Editing a nanobody against a Rhodothermus DUF4359 protein

The target is a DUF4359 domain-containing protein from Rhodothermus, possibly a single domain of it. The site is a largely hydrophobic surface formed by helices, strands and nearby loops. The binder is a 116-residue nanobody, numbered sequentially rather than by an antibody scheme.

Target sequence: MRIGLVLLLTVAGVLYLYNPKPRAFEEYVRNRAAEHLQQELGSSAVGRAFADAGADLAAVLARKAARRDNYYLWSIYTVDPDGDDGEKDYWRFLGIGGQFFLIERPVR

Starting nanobody: QVQLVESGGGLVQPGGRLRLSCAASGFPFNYGIMQWYRQSPGTERELVAAILIVTGRTDYGDSVKGRFTISRDNAKTTVYLEMNSLKPEDTATYYCSAFQLFARYWGRGTQVTVSS

This is the structural model for those sequences.
């Protein structure tokens, strides 16, 4: 009984502390976009600089267009770049344990 | 939904010029990274030019640098590729591409043929 309660409270406390905040999401988007663009633009110094600029733009989009639903132990980040809810053109991410996972992508 | 419509392809003689257009819709154009790619049969798709729409910054593939120019018209949400001093090796299908967040979108392509 007491060991189970201690483990539950410990796990909850850890998840609460590692519930990733909006700045962590922006950095996640930046890094993932940079990886994607690096793959497409190659490894040249010019290509890397352009990929970095594009990654910064993706992070700005994530900051301006993302909505966080905070569930205390985890969060859901929804990115809807055009704000038009007539189409399913948004991304949804689970933020948990300091990490992010894509859970829903635009329907097309 | 993202739509990319290329136009302006055709047949041209060596040393000639063409202007390709890509009309874009379905995403916030100012946050887009727009690119031109080309592909000849039996080859991998090659990056030709890229433009960061919000700043106008550009980058070019080595084989076209100095001959091709990418530009944008934000009012028309359109990207252009002006191709000068065309060579037979520029013969390919040219594709407009948009990068948004983690997704890349492609147009249908337009054929450019450089031949005597």
């Amino acid at each position: 009984m007491r060991i189970g309660l201690v483990l539950l409270l410990t796990v909850a406390g850890v998840l609460y502390l590692y519930n990733p905040k909006p700045r962590a999401f922006e950095e996640y988007v930046r890094n993932r976009a940079a990886e994607h663009l690096q793959q497409e633009l190659g490894s040249s110094a010019v290509g890397r600089a352009f990929a970095d600029a594009g990654a910064d733009l993706a992070a700005v989009l994530a900051r301006k267009a993302a909505r966080r639903d905070n569930y205390y132990l985890w969060s859901i980040y929804t990115v809807d770049p055009d704000g038009d809810d007539g189409e399913k053109d948004y991304w949804r991410f689970l933020g948990i344990g300091g990490q992010f996972f894509l859970i829903e992508r635009p329907v097309r | 939904q993202v739509q990319l419509v290329e136009s302006g392809g055709g047949l041209v003689q060596p040393g000639g010029r063409l202007r390709l257009s890509c009309a874009a819709s379905g995403f916030p154009f100012n946050y887009g990274i727009m690119q031109w790619y080309r592909q000849s049969p039996g080859t991998e798709r090659e990056l030709v030019a890229a433009i960061l729409i919000v700043t106008g910054r550009t980058d070019y593939g080595d084989s076209v640098k100095g001959r091709f120019t990418i530009s944008r018209d934000n009012a028309k949400t359109t990207v252009y590729l002006e191709m000068n001093s065309l060579k037979p090796e520029d013969t390919a299908t040219y594709y407009c591409s948009a990068f948004q967040l983690f997704a890349r979108y492609w147009g249908r392509g337009t054929q450019v043929t450089v031949s005597s």

Nothing here is measured: all structures and outcomes are computational predictions. Each candidate is made from, and compared with, the best design so far. Edits always name binder residues.

1. G32A alters a CDR1 residue with no steady contact, and L101G removes a CDR3 side chain resting on target V79 and W91. Predicted affinity is about the same, and neither edit is kept. A32 makes no steady contact either, and G101 only grazes target A33 and A58. The leucine may contribute little, unless the alanine offsets its loss.

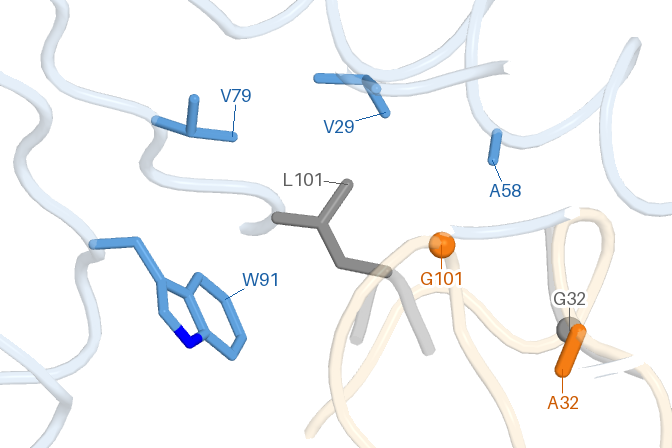
L101G, made with G32A, near target V29, A58, V79 and W91, with the old side chain gray, the new one orange and target residues blue. Only one of the repeated predictions is pictured each time, with dashes for its possible hydrogen bonds; only those that persist from model to model count as bonds in the text.

2. G32S and L101R revisit the same free glycine and the leucine on target V79 and W91. Computed binding goes down, so both are dropped. No reliable pose emerges. A charge among hydrophobic residues is a plausible cause, though the serine could also matter.

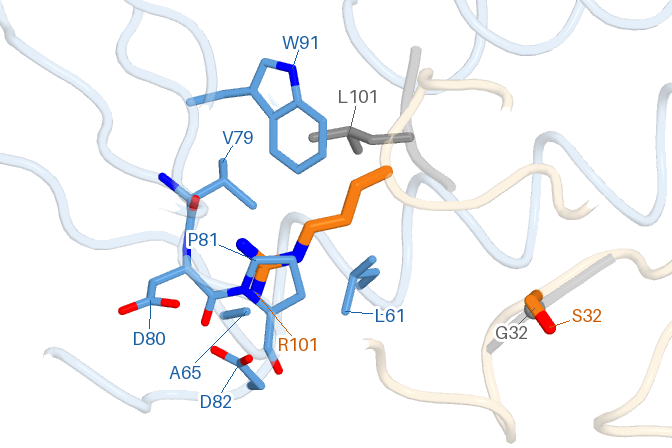
L101R, made with G32S and laid onto the earlier pose, near target L61, V79, P81 and W91.

3. F102L replaces a CDR3 ring that lies against target V29, R32 and F93. Predicted affinity increases, and this becomes the best design so far. L102 meets target R32, A33 and F93, while binder L101 now reaches target L61. The smaller, more flexible side chain may let the loop settle better.

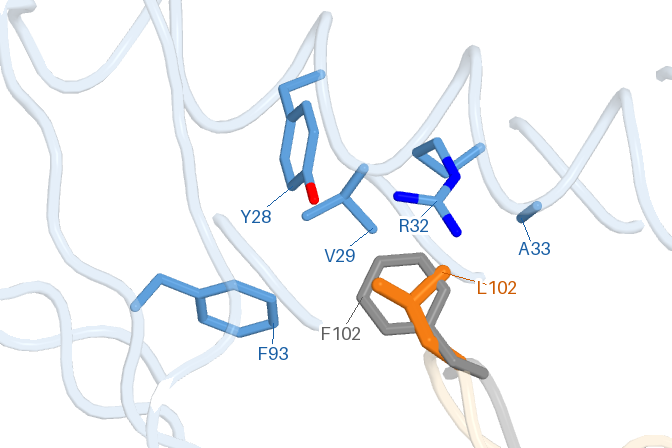
F102L beside target V29, R32, A33 and F93.

4. L101F enlarges the leucine touching target L61, V79 and W91. Computed binding goes up sharply, and the edit is carried forward. F101 keeps those partners and adds target V29, A58, A62 and F93, while binder Y31 gains target L57. The ring appears to fill a hydrophobic pocket between helices and strands that leucine only partly occupies.

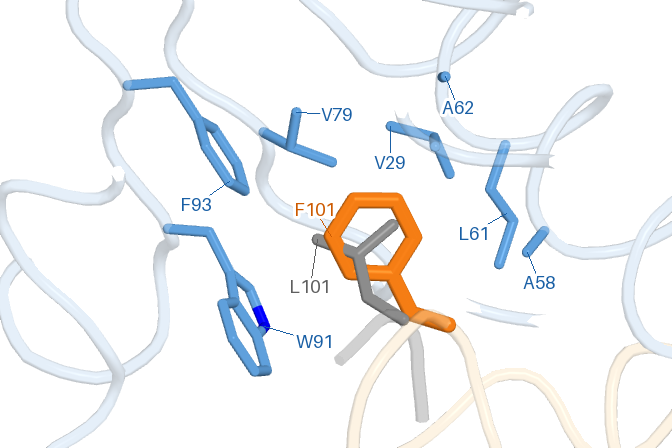
L101F among target V29, A58, L61, A62, V79, W91 and F93.

5. F99V and L102V shrink two CDR3 residues: F99 covers target A33, H36 and L37, and L102 now contacts target V29, R32, A33, W91 and F93. Predicted affinity decreases greatly, and the pair is discarded. The model cannot place this binder with confidence. Lost hydrophobic bulk is a likely cause, but this candidate cannot separate the edits.

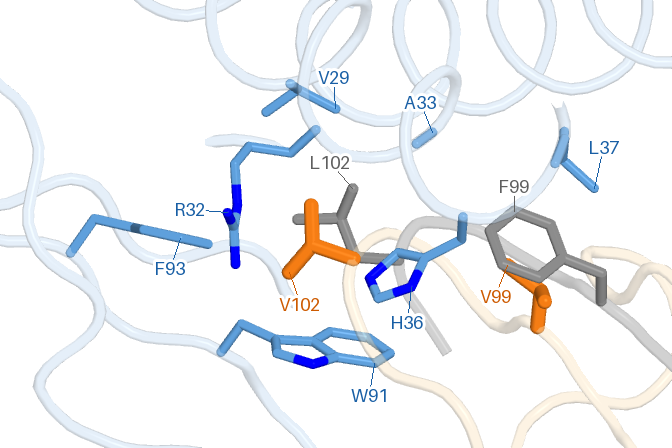
L102V and F99V near target V29, R32, A33, H36, L37 and F93.

6. L102V alone shortens the leucine lying against target V29, R32, A33, W91 and F93. Computed binding again goes down steeply, so leucine stays. V102 retains only target R32 and W91; binder Y31 also loses target L57 and V60, and binder I33 loses target L37. Valine seems too short here, which could account for candidate 5 whatever F99V does.

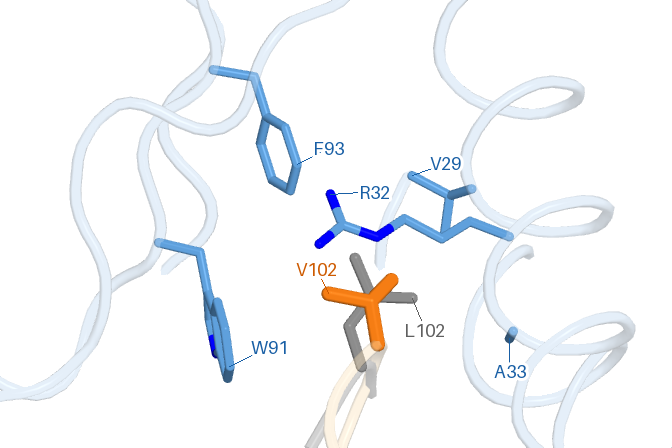
L102V beside target V29, R32, A33, W91 and F93.

7. L52I changes the branching of a CDR2 residue touching target A53. Predicted affinity hardly moves, and leucine is retained. I52 contacts target F50 as well as A53, but binder Y31 and V54 leave target L57, and binder I33 leaves target L37. Gains and losses may cancel.

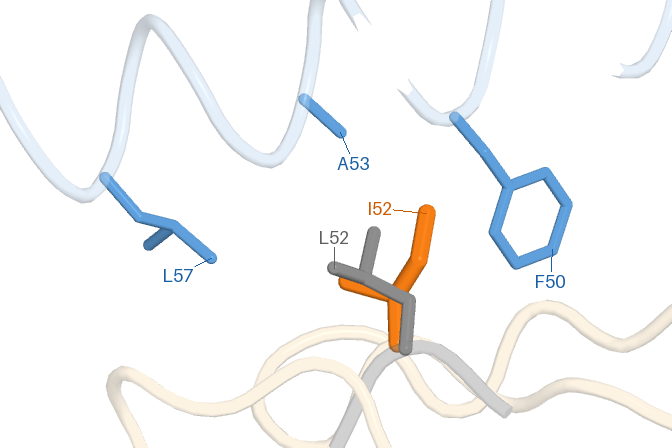
L52I near target F50, A53 and L57.

8. F101Y adds a hydroxyl to the ring in the pocket around target V79, W91 and F93, while R104S removes a CDR3 salt bridge to target E40. A large decrease in predicted affinity rules out the pair. Y101 loses target A58 and F93, and binder Y31 trades target L61 for a hydrogen bond to target K64. S104 hydrogen-bonds to target H36 and E40. The new polar contacts may not repay the disturbed packing, though neither edit is isolated.

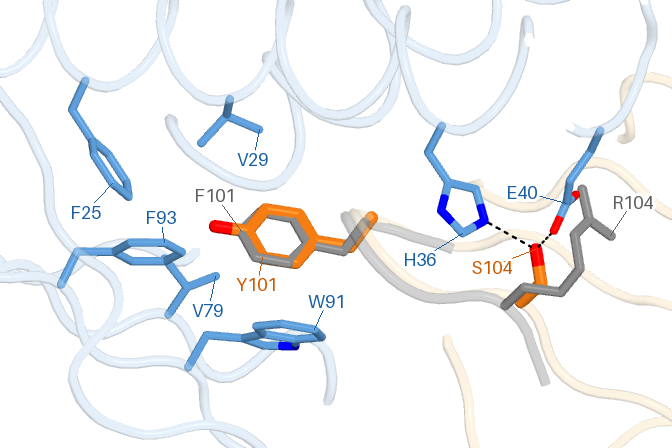
F101Y and R104S with target V29, H36, E40, V79, W91 and F93.

9. L52D puts a charge where leucine touches target A53, and F101W enlarges the ring in the pocket lined by target V29, L61 and W91. Computed binding goes down markedly, and neither is adopted. There is no dependable pose to inspect. Aspartate may suit the nonpolar surface poorly, tryptophan may overfill the pocket, or both.

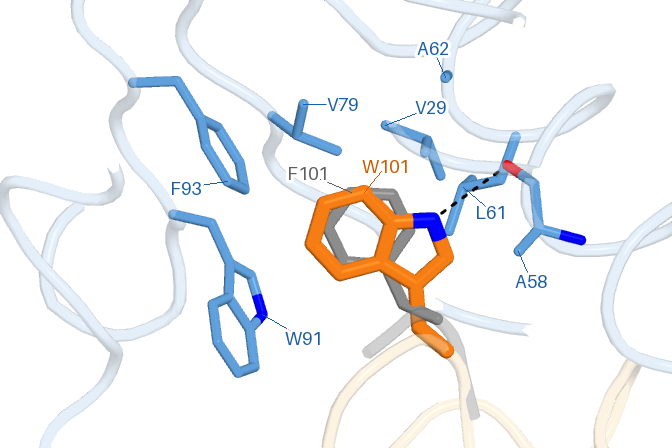
F101W among target V29, A58, L61, A62, V79, W91 and F93.

10. L102R replaces the leucine against target V29, R32, A33, W91 and F93. Predicted affinity decreases steeply, and the edit is set aside. The binder's placement is uncertain, but a long cation would probably fit badly in a hydrophobic spot beside target R32.

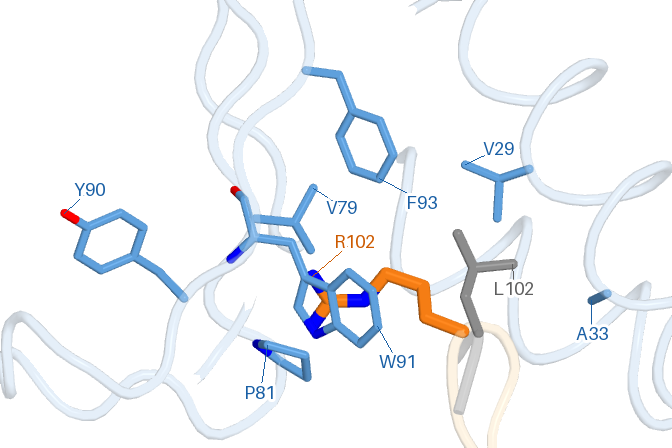
L102R, laid onto the earlier pose, near target V29, A33, W91 and F93.

11. A103V and Y105L alter CDR3 residues that rest on target W91 and R108, respectively. The pair brings a large drop in computed binding and is not kept. V103 only brushes target W91, L105 has no steady partner, and binder Y31 loses target L57 and V60. Valine may crowd the loop, or the tyrosine's contact with arginine may be missed.

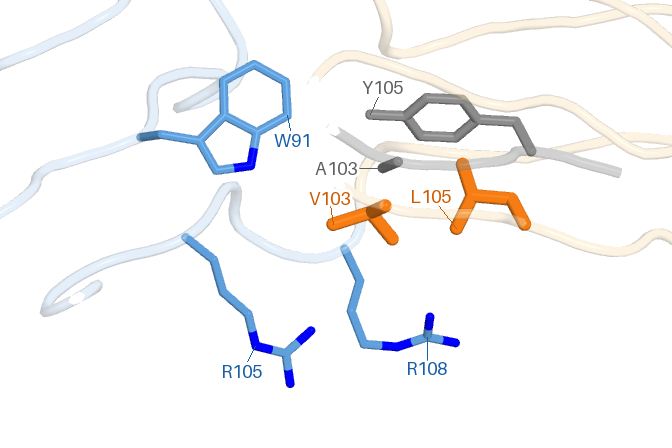
A103V and Y105L near target W91, R105 and R108.

12. Y31I replaces a CDR1 ring spread across target L57, V60 and L61. Predicted affinity decreases substantially, so tyrosine stays. I31 touches only target L61. A compact, branched side chain apparently cannot span this stretch of helix as the ring does.

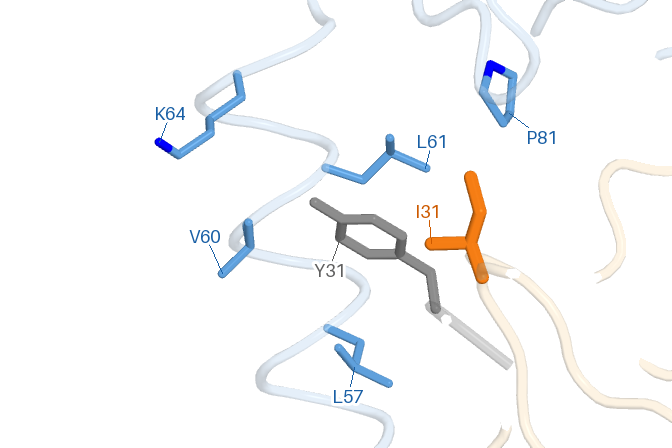
Y31I beside target L57, V60, L61 and K64.

13. Y31P removes that same ring from target L57, V60 and L61, and L52V shortens the leucine on target A53. Computed binding goes down by a wide margin, and both are rejected. P31 has no steady contact, although binder F29 picks up target L61, and V52 touches target F50 and A53. Given candidate 12, losing the tyrosine is the likelier cause.

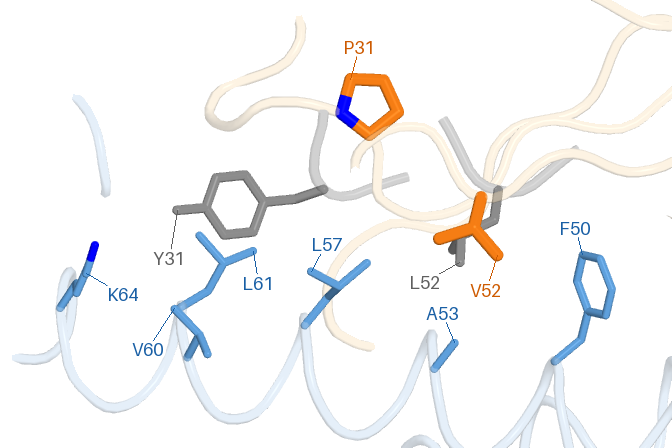
L52V and Y31P near target F50, A53, L57, V60 and L61.

14. G26N changes a CDR1 glycine that skims target D82, and L52G removes the side chain on target A53. Predicted affinity is much lower, so the best design so far stands. Neither new residue holds a contact; binder Y31 and V54 lose target L57, and binder I33 loses target L37. Those same losses are tolerated in candidate 7, so the emptied space at 52 or backbone strain at 26 may matter more.

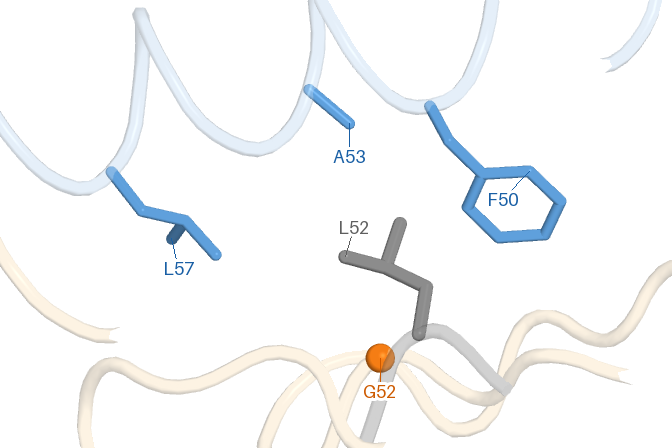
L52G near target F50, A53 and L57.

15. R104Q neutralizes the arginine that forms a salt bridge with target E40. Computed binding is essentially unchanged, and arginine remains. Q104 instead lies against target H36 and hydrogen-bonds to it. The salt bridge looks replaceable, which casts more suspicion on F101Y in candidate 8, although serine is not glutamine.

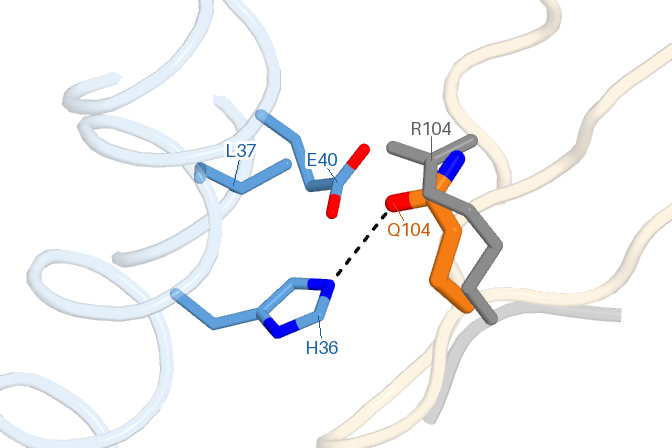
R104Q beside target H36, L37 and E40.

16. T58S takes a methyl group from a CDR2 residue in marginal contact with target F50. Predicted affinity holds about level, and the edit is not carried forward. S58 is equally peripheral, and binder V54 loses target L57. The methyl seems to do little for this interface.

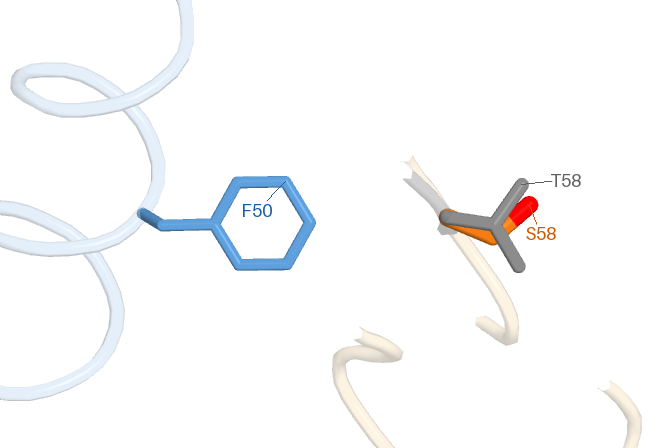
T58S near target F50.

17. A50S and T58V change two CDR2 residues, the first resting on target F50 and the second just brushing it. Computed binding goes up, and both edits are kept. S50 and V58 meet target F50 much as their predecessors do, so the contacts do not explain the gain, and neither edit can be credited alone.

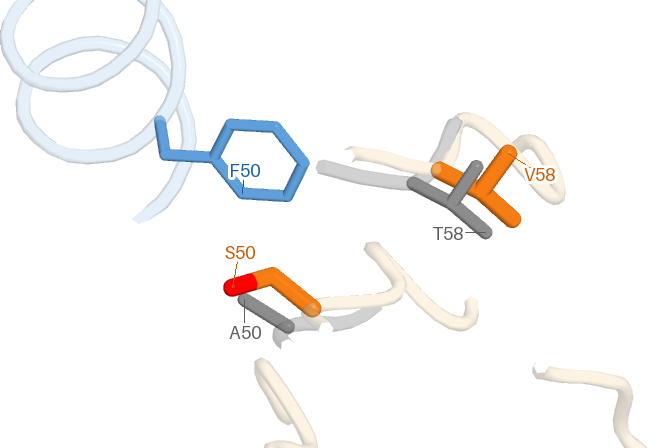
A50S and T58V near target F50.

The best design overall is candidate 17, carrying A50S, T58V, L101F and F102L. Its modelled interface is confident, and its predicted affinity is far higher than that of the starting nanobody.

Final nanobody: QVQLVESGGGLVQPGGRLRLSCAASGFPFNYGIMQWYRQSPGTERELVASILIVTGRVDYGDSVKGRFTISRDNAKTTVYLEMNSLKPEDTATYYCSAFQFLARYWGRGTQVTVSS

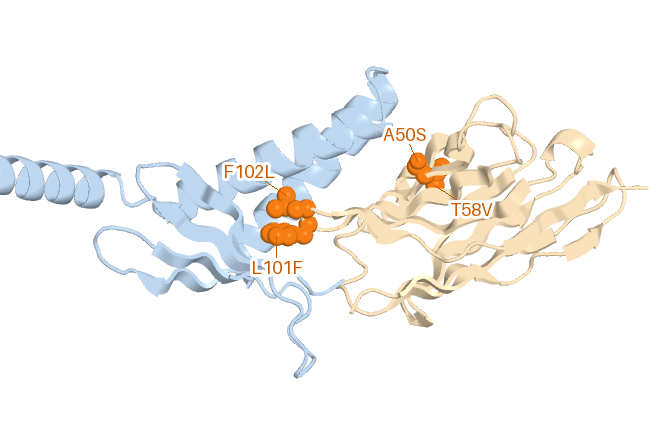
The final complex, with the target pale blue, the binder pale orange and side chains that differ from the start as orange spheres.

Against this target, the predictions favor well-fitted hydrophobic side chains at three binder positions. Position 101 does best with phenylalanine, in the pocket formed by target V29, A58, L61, A62, V79, W91 and F93. Position 102 prefers leucine, beside target V29, R32 and A33, over phenylalanine and especially over valine or arginine. Position 31 favors tyrosine across target L57, V60 and L61.

Around these, binder F99 covers target A33, H36 and L37, while binder I33 and CDR2 cover target F50. Leucine or isoleucine serves at binder 52, arginine or glutamine at 104, and S50 with V58 is favored as a pair.

The predictions argue against shrinking binder 31 or 102, or putting arginine at 102. Arginine, tyrosine or tryptophan at 101, aspartate or glycine at 52, and the A103V and Y105L pair also call for caution, though each fares poorly only in candidates with two edits.